# Nanobody variants against an NFACT RNA-binding domain-containing protein

Target, an NFACT RNA-binding domain-containing protein from a viral metagenome: MSYKTEIKCIRGQNIIFYIGKCAAGNFDIIDLAEENDIWFHISNESSAHVIASIPENTDKKELKYIIKQGAILCKQHSRYKTSKQSTTIVFTKVKHVTKTTIPGTVIISEEKVVHI

Starting nanobody (the binder, numbered sequentially rather than by an antibody scheme): QVQLVESGGGSVQAGGSLRLSCAASGRSFSNNVMAWFRQAPGKERENVAVILPGDGSTYYAESVKGRFTISRDNAKNTVYLQMNSLKPEDTAVYYCAAPKDGYDGGSDYLSIAYWGQGTQVTVSS

A model of the two together, with the target as the first chain:
Amino acid sequence: MSYKTEIKCIRGQNIIFYIGKCAAGNFDIIDLAEENDIWFHISNESSAHVIASIPENTDKKELKYIIKQGAILCKQHSRYKTSKQSTTIVFTKVKHVTKTTIPGTVIISEEKVVHI
Amino acid sequence: QVQLVESGGGSVQAGGSLRLSCAASGRSFSNNVMAWFRQAPGKERENVAVILPGDGSTYYAESVKGRFTISRDNAKNTVYLQMNSLKPEDTAVYYCAAPKDGYDGGSDYLSIAYWGQGTQVTVSS
């Protein structure tokens, strides 16, 4: 399969995460996403792309928990899954993610980081 | 201060050719991925072509393969887009783009830090 779906219960709400398994999957999950969903990636390396499906009317507090879980999933599906060192995860809204002509490679803007 | 300045745009009839240039200044981009994008009226900006550092591998949007060629001249810190067999659908503002310092294509995302102001290409039927 080109991508994986995982569901996590976060503060009583089921949140859907898509995880790209290959170049095609990294593009396919962008096509599934809405513009305010959140995209995640390991900073400055090749890695699986992760997208969190963000429910409408998600407040700032809930979003922080969802972002933390998305970053954890991104690390878990990377070469750093067992590392005790802090891993820098880049994230941004899907509306700031654009496919390139390089398969599986995207352009991003408005990115933020979290360390886990 | 980094600047990217596009030139070479204009109006041509379908079937014609144009060569765009992107002169970069402020630092060398010889070890960076460089890219061309375009944005047609009412459409989202799309990647048209990418050139990697090192071996100079190139990638193209399906809509321009065989017609457009990206190239670079590292001595001039300049990227080119040769556009042949132009179609009205190629009408757009064309932008040169460059990533943050140090990006060499080893990651499968690009954080674009620099955009040119764009150059208009208009292809009439």

All structures and binding outcomes here are computed predictions, with no experimental measurements behind them.

## 1. Y109N

The Y109N variant, mutated in CDR3, is predicted to bind far less tightly than the parent, the best design so far. The binder's Tyr109 rests against target Trp39, His41 and Ile108 and hydrogen-bonds to the backbone of target Asn44. With asparagine, no reliable complex emerges, perhaps because a polar amide suits this largely hydrophobic patch poorly.

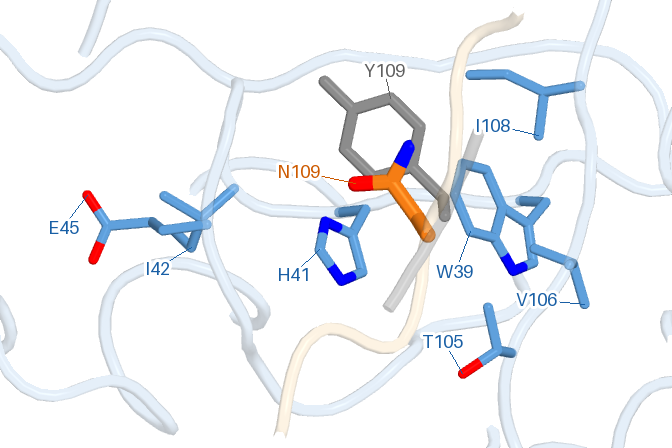
Y109N near target Trp39, His41 and Ile108, with the old side chain gray, the new one orange and target residues blue. The close-ups each come from a single predicted structure, whose polar contacts are dashed; the text goes by what most predictions agree on, which may be fewer bonds.

## 2. Y109V

Following Y109V, the binder is expected to hold the target about as tightly as the parent, which is retained. Valine still meets target Trp39, His41 and Ile108, although the bond to target Asn44 disappears, as does a salt bridge between binder Lys100 and target Glu111. A smaller nonpolar side chain apparently suffices.

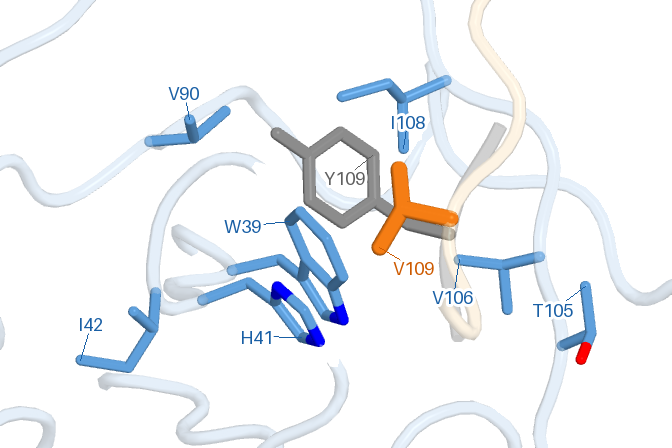
Y109V near target Trp39, His41 and Ile108.

## 3. Y109P

With Y109P in place, the modelled engagement is worse than the parent's. Proline reaches the same patch, but the binder shifts: its framework residues Phe37 and Asn47 lose contacts with target Ile107, Thr100 and Thr101, while new ones form elsewhere. Proline's restricted backbone may offset the benefit of being nonpolar.

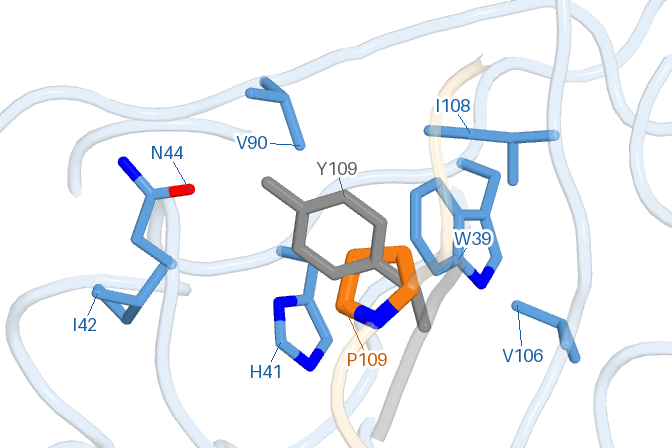
Y109P near target Trp39, His41 and Ile108.

## 4. Y109A

Y109A leaves predicted binding roughly level, and the parent stays. Alanine touches target Trp39 and His41 but gives up Ile108 and Asn44, while binder Asp108 gains a hydrogen bond to target Asn26. The aromatic ring thus seems dispensable.

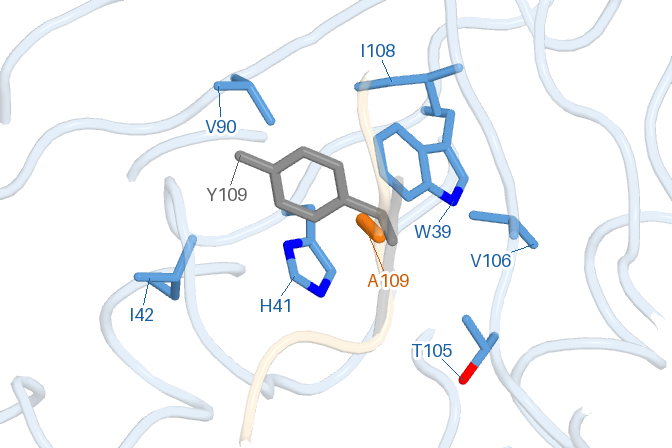
Y109A near target Trp39, His41 and Ile108.

## 5. L52Q

The L52Q variant is predicted to bind less tightly than the parent. In CDR2, leucine and glutamine alike only graze target Ile102, and binder Gly106 gains a backbone hydrogen bond to target Ser46. These contacts do not explain the decline.

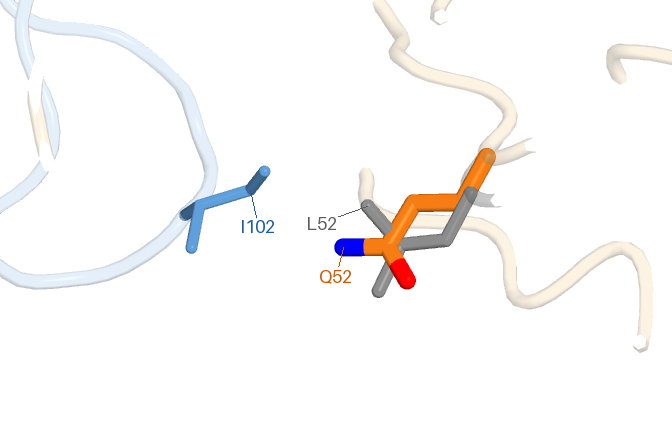
L52Q beside target Ile102.

## 6. Y109K

Following Y109K, the binder is expected to hold the target less tightly. Lysine keeps tyrosine's hydrophobic partners, adds target Val90 and Ser43, and hydrogen-bonds to the backbone of Ser43 instead of Asn44. However, the salt bridge from binder Lys100 is lost. The lysine's hydrocarbon stem may fit the patch better than its charge does.

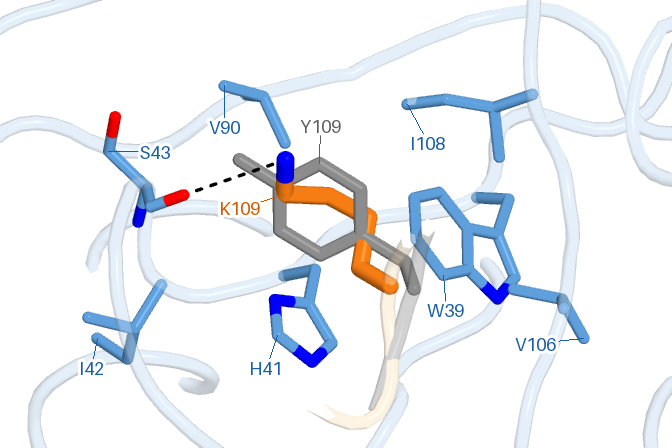
Y109K near target Trp39, His41, Ser43, Val90 and Ile108.

## 7. Y109F and S111H

With Y109F and S111H in place, predicted engagement is far worse than the parent's. The pair removes the hydroxyl of binder Tyr109 and replaces binder Ser111, which hydrogen-bonds to target Glu111, with a bulkier ring. The complex cannot be modelled with confidence, and neither mutation can be singled out as the cause.

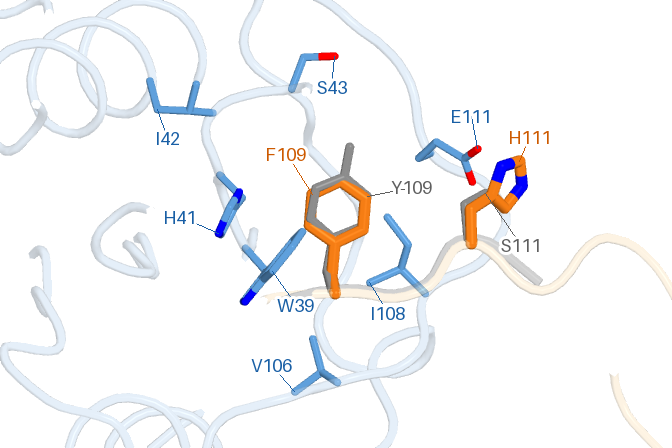
Y109F and S111H near target Trp39, His41, Ile108 and Glu111.

## 8. Y109Q

Y109Q sends predicted binding far below the parent's. As with asparagine, no dependable arrangement is found, suggesting that a longer reach does not make an amide acceptable beside target Trp39 and Ile108.

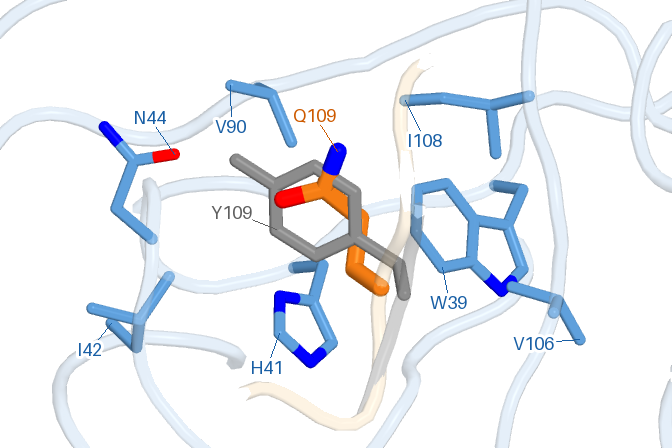
Y109Q near target Trp39, His41 and Ile108.

## 9. Y109D

The Y109D variant is predicted to bind far less tightly than the parent. Its placement on the target is again uncertain. Burying a short carboxylate where tyrosine lay would probably be costly, since it must shed its surrounding water.

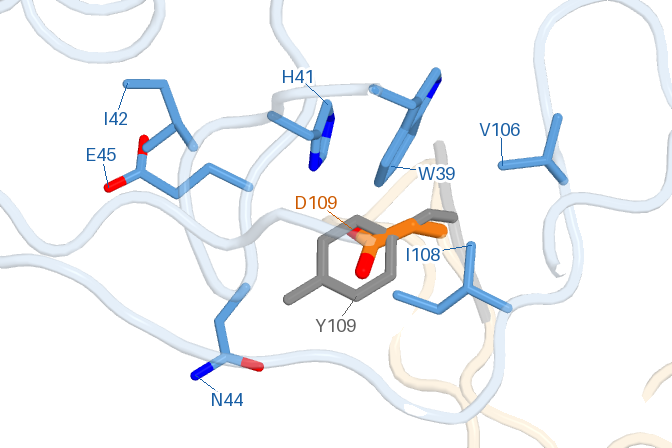
Y109D near target Trp39, His41, Glu45 and Ile108.

## 10. D108Y

Following D108Y in CDR3, the binder is expected to hold the target less tightly. Binder Asp108 nestles against target His41 and His49 and hydrogen-bonds to both, whereas tyrosine keeps only the backbone pairing with target Val106. The histidines appear to favor a compact hydrogen-bond acceptor over a large ring.

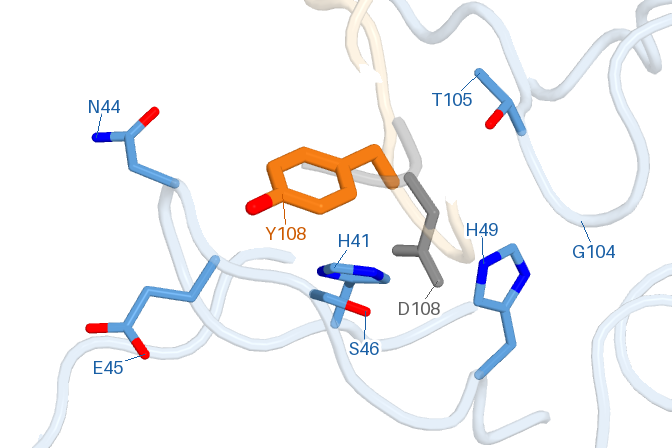
D108Y near target His41 and His49.

## 11. L110F

With L110F in place, the modelled engagement is better, and this variant becomes the parent. Like leucine, phenylalanine at this CDR3 position lies against target Thr105 and Ile107 while its backbone pairs with target Val106 and Ile108. Binder Tyr109 also gains contact with target Val90. The broader ring may cover the target strand more fully.

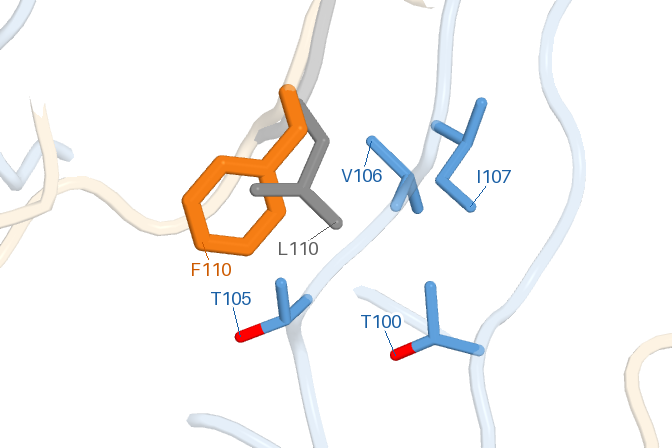
L110F near target Thr100, Thr105, Val106 and Ile107.

## 12. S111K

S111K raises predicted binding far above the parent's and is carried forward with L110F. Serine's hydrogen bond to target Glu111 becomes a salt bridge, and the lysine also touches target Ile108. Binder Lys100 gives up its own bridge to that glutamate, so the gain plausibly reflects a better-placed charge together with added packing.

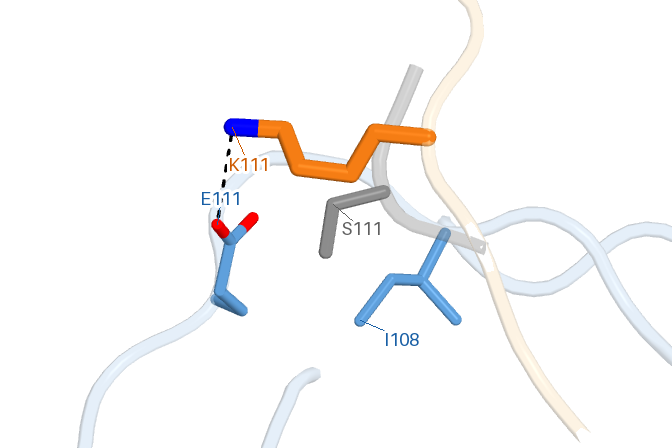
S111K beside target Ile108 and Glu111.

## 13. Y59V and I112F

The variant combining Y59V and I112F is predicted to bind less tightly than the parent. In CDR2, Tyr59 lies along target Thr101, Ile102 and Pro103, with a backbone hydrogen bond to Thr101; valine meets only target Thr100. In CDR3, Phe112 keeps isoleucine's contact with target Ile107, while the framework contacts rearrange. Losing hold of the target loop is a plausible cause, but the mutations are not tested separately.

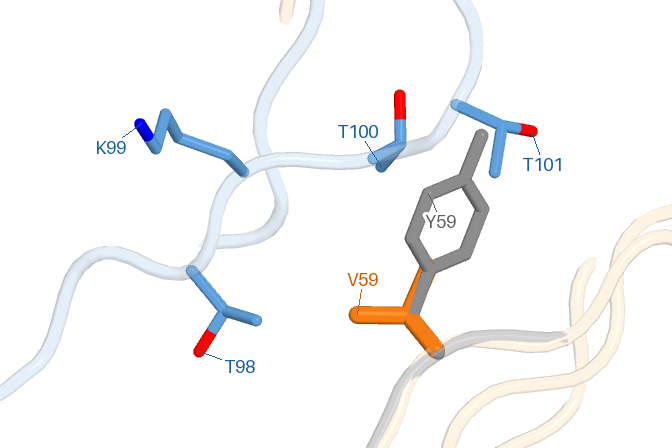
Y59V near target Lys99, Thr100 and Thr101, with the old binder laid onto the new pose.

## 14. G106S and S107Y

Following G106S and S107Y, the binder is expected to hold the target more tightly, and both mutations join the parent. Binder Gly106 only brushes target Ser46, whereas serine forms a backbone hydrogen bond to it. Binder Tyr107 trades serine's bond to the target Glu45 backbone for one to Asn44 and spreads across Asn44, Glu45 and Ser46. Neighboring Asp108 and Tyr109 in the binder gain hydrogen bonds too. Together, the mutations seem to seat CDR3 more snugly against this polar loop.

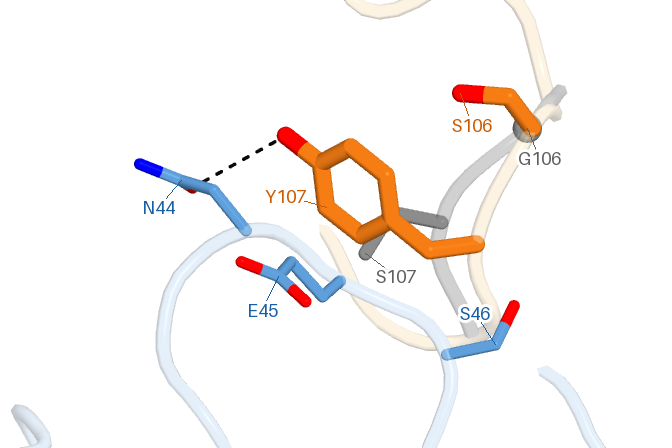
G106S and S107Y beside target Asn44, Glu45 and Ser46.

## 15. Y103R

With Y103R in place, predicted engagement is far worse than the parent's. Binder Tyr103 only skims target Thr105, and arginine makes no lasting contact. Yet binder Ser106 and Tyr107 lose their hydrogen bonds to target Ser46 and Asn44, suggesting that Tyr103 supports the shape of CDR3.

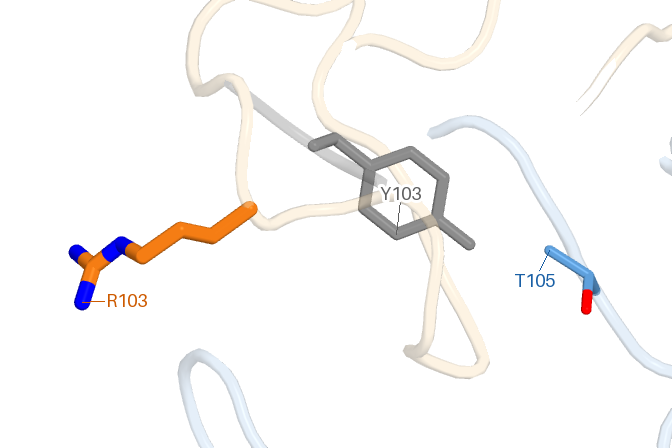
Y103R beside target Thr105.

## 16. Y107Q and Y109F

Y107Q with Y109F lowers predicted binding far below that of the parent, which is kept. Glutamine leaves the target's Asn44–Ser46 loop and only grazes target Thr105. Phenylalanine retains the hydrophobic patch but loses tyrosine's hydrogen bonds to target Asn44, and binder Asp108 loses contacts with target Asn26 and His49. Release of the loop may explain the drop, though each mutation's share is unknown.

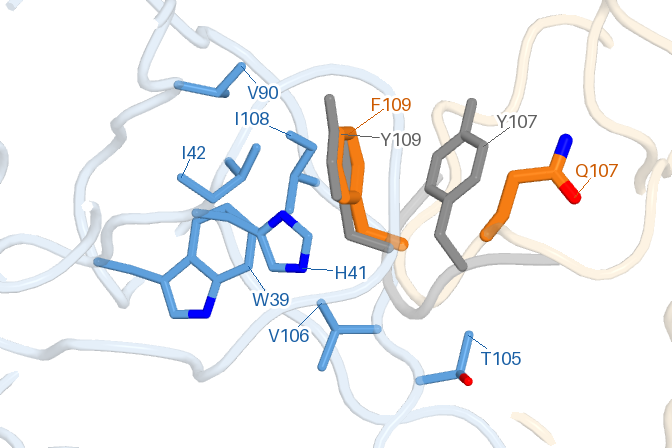
Y107Q and Y109F near target Trp39, His41, Thr105, Val106 and Ile108.

## Final design and target preferences

The best design carries G106S, S107Y, L110F and S111K. It is predicted to bind far better than the starting nanobody, through a confidently modelled interface.

Final sequence: QVQLVESGGGSVQAGGSLRLSCAASGRSFSNNVMAWFRQAPGKERENVAVILPGDGSTYYAESVKGRFTISRDNAKNTVYLQMNSLKPEDTAVYYCAAPKDGYDGSYDYFKIAYWGQGTQVTVSS

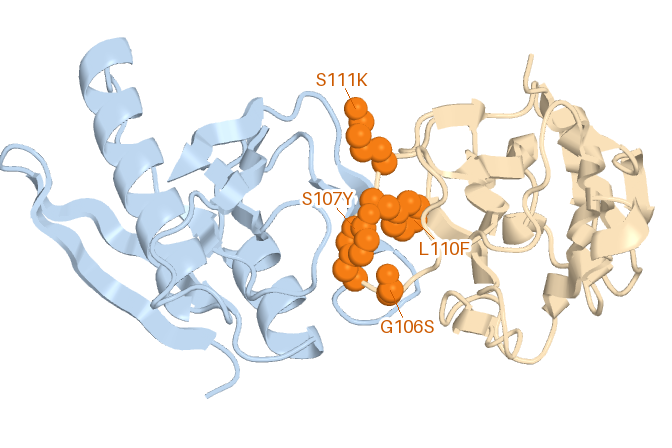
The final complex, with the target pale blue, the binder pale orange and side chains that differ from the start as orange spheres.

The predictions favor a CDR3 whose backbone pairs with target Val106 and Ile108 through binder positions 108 and 110. Among the binder side chains tried, they favor aspartate at 108 for target His41 and His49, phenylalanine at 110 over target Thr105 and Ile107, and lysine at 111 opposite target Glu111. Binder Ser106 and Tyr107, as a pair, suit the target's Asn44–Ser46 loop. Binder Tyr109 covers target Trp39, His41 and Ile108, although valine or alanine does about as well in the starting design.

Outside CDR3, the models place binder Asn47, Val50, Leu52 and Tyr59 along target Thr100–Pro103, with binder Phe37 joining CDR3's Ile112 against target Ile107.

The predictions disfavor amides, charges and proline at binder position 109, and tyrosine at 108. They also favor keeping binder Leu52 and Tyr103, where replacement lowers predicted binding despite little direct contact with the target.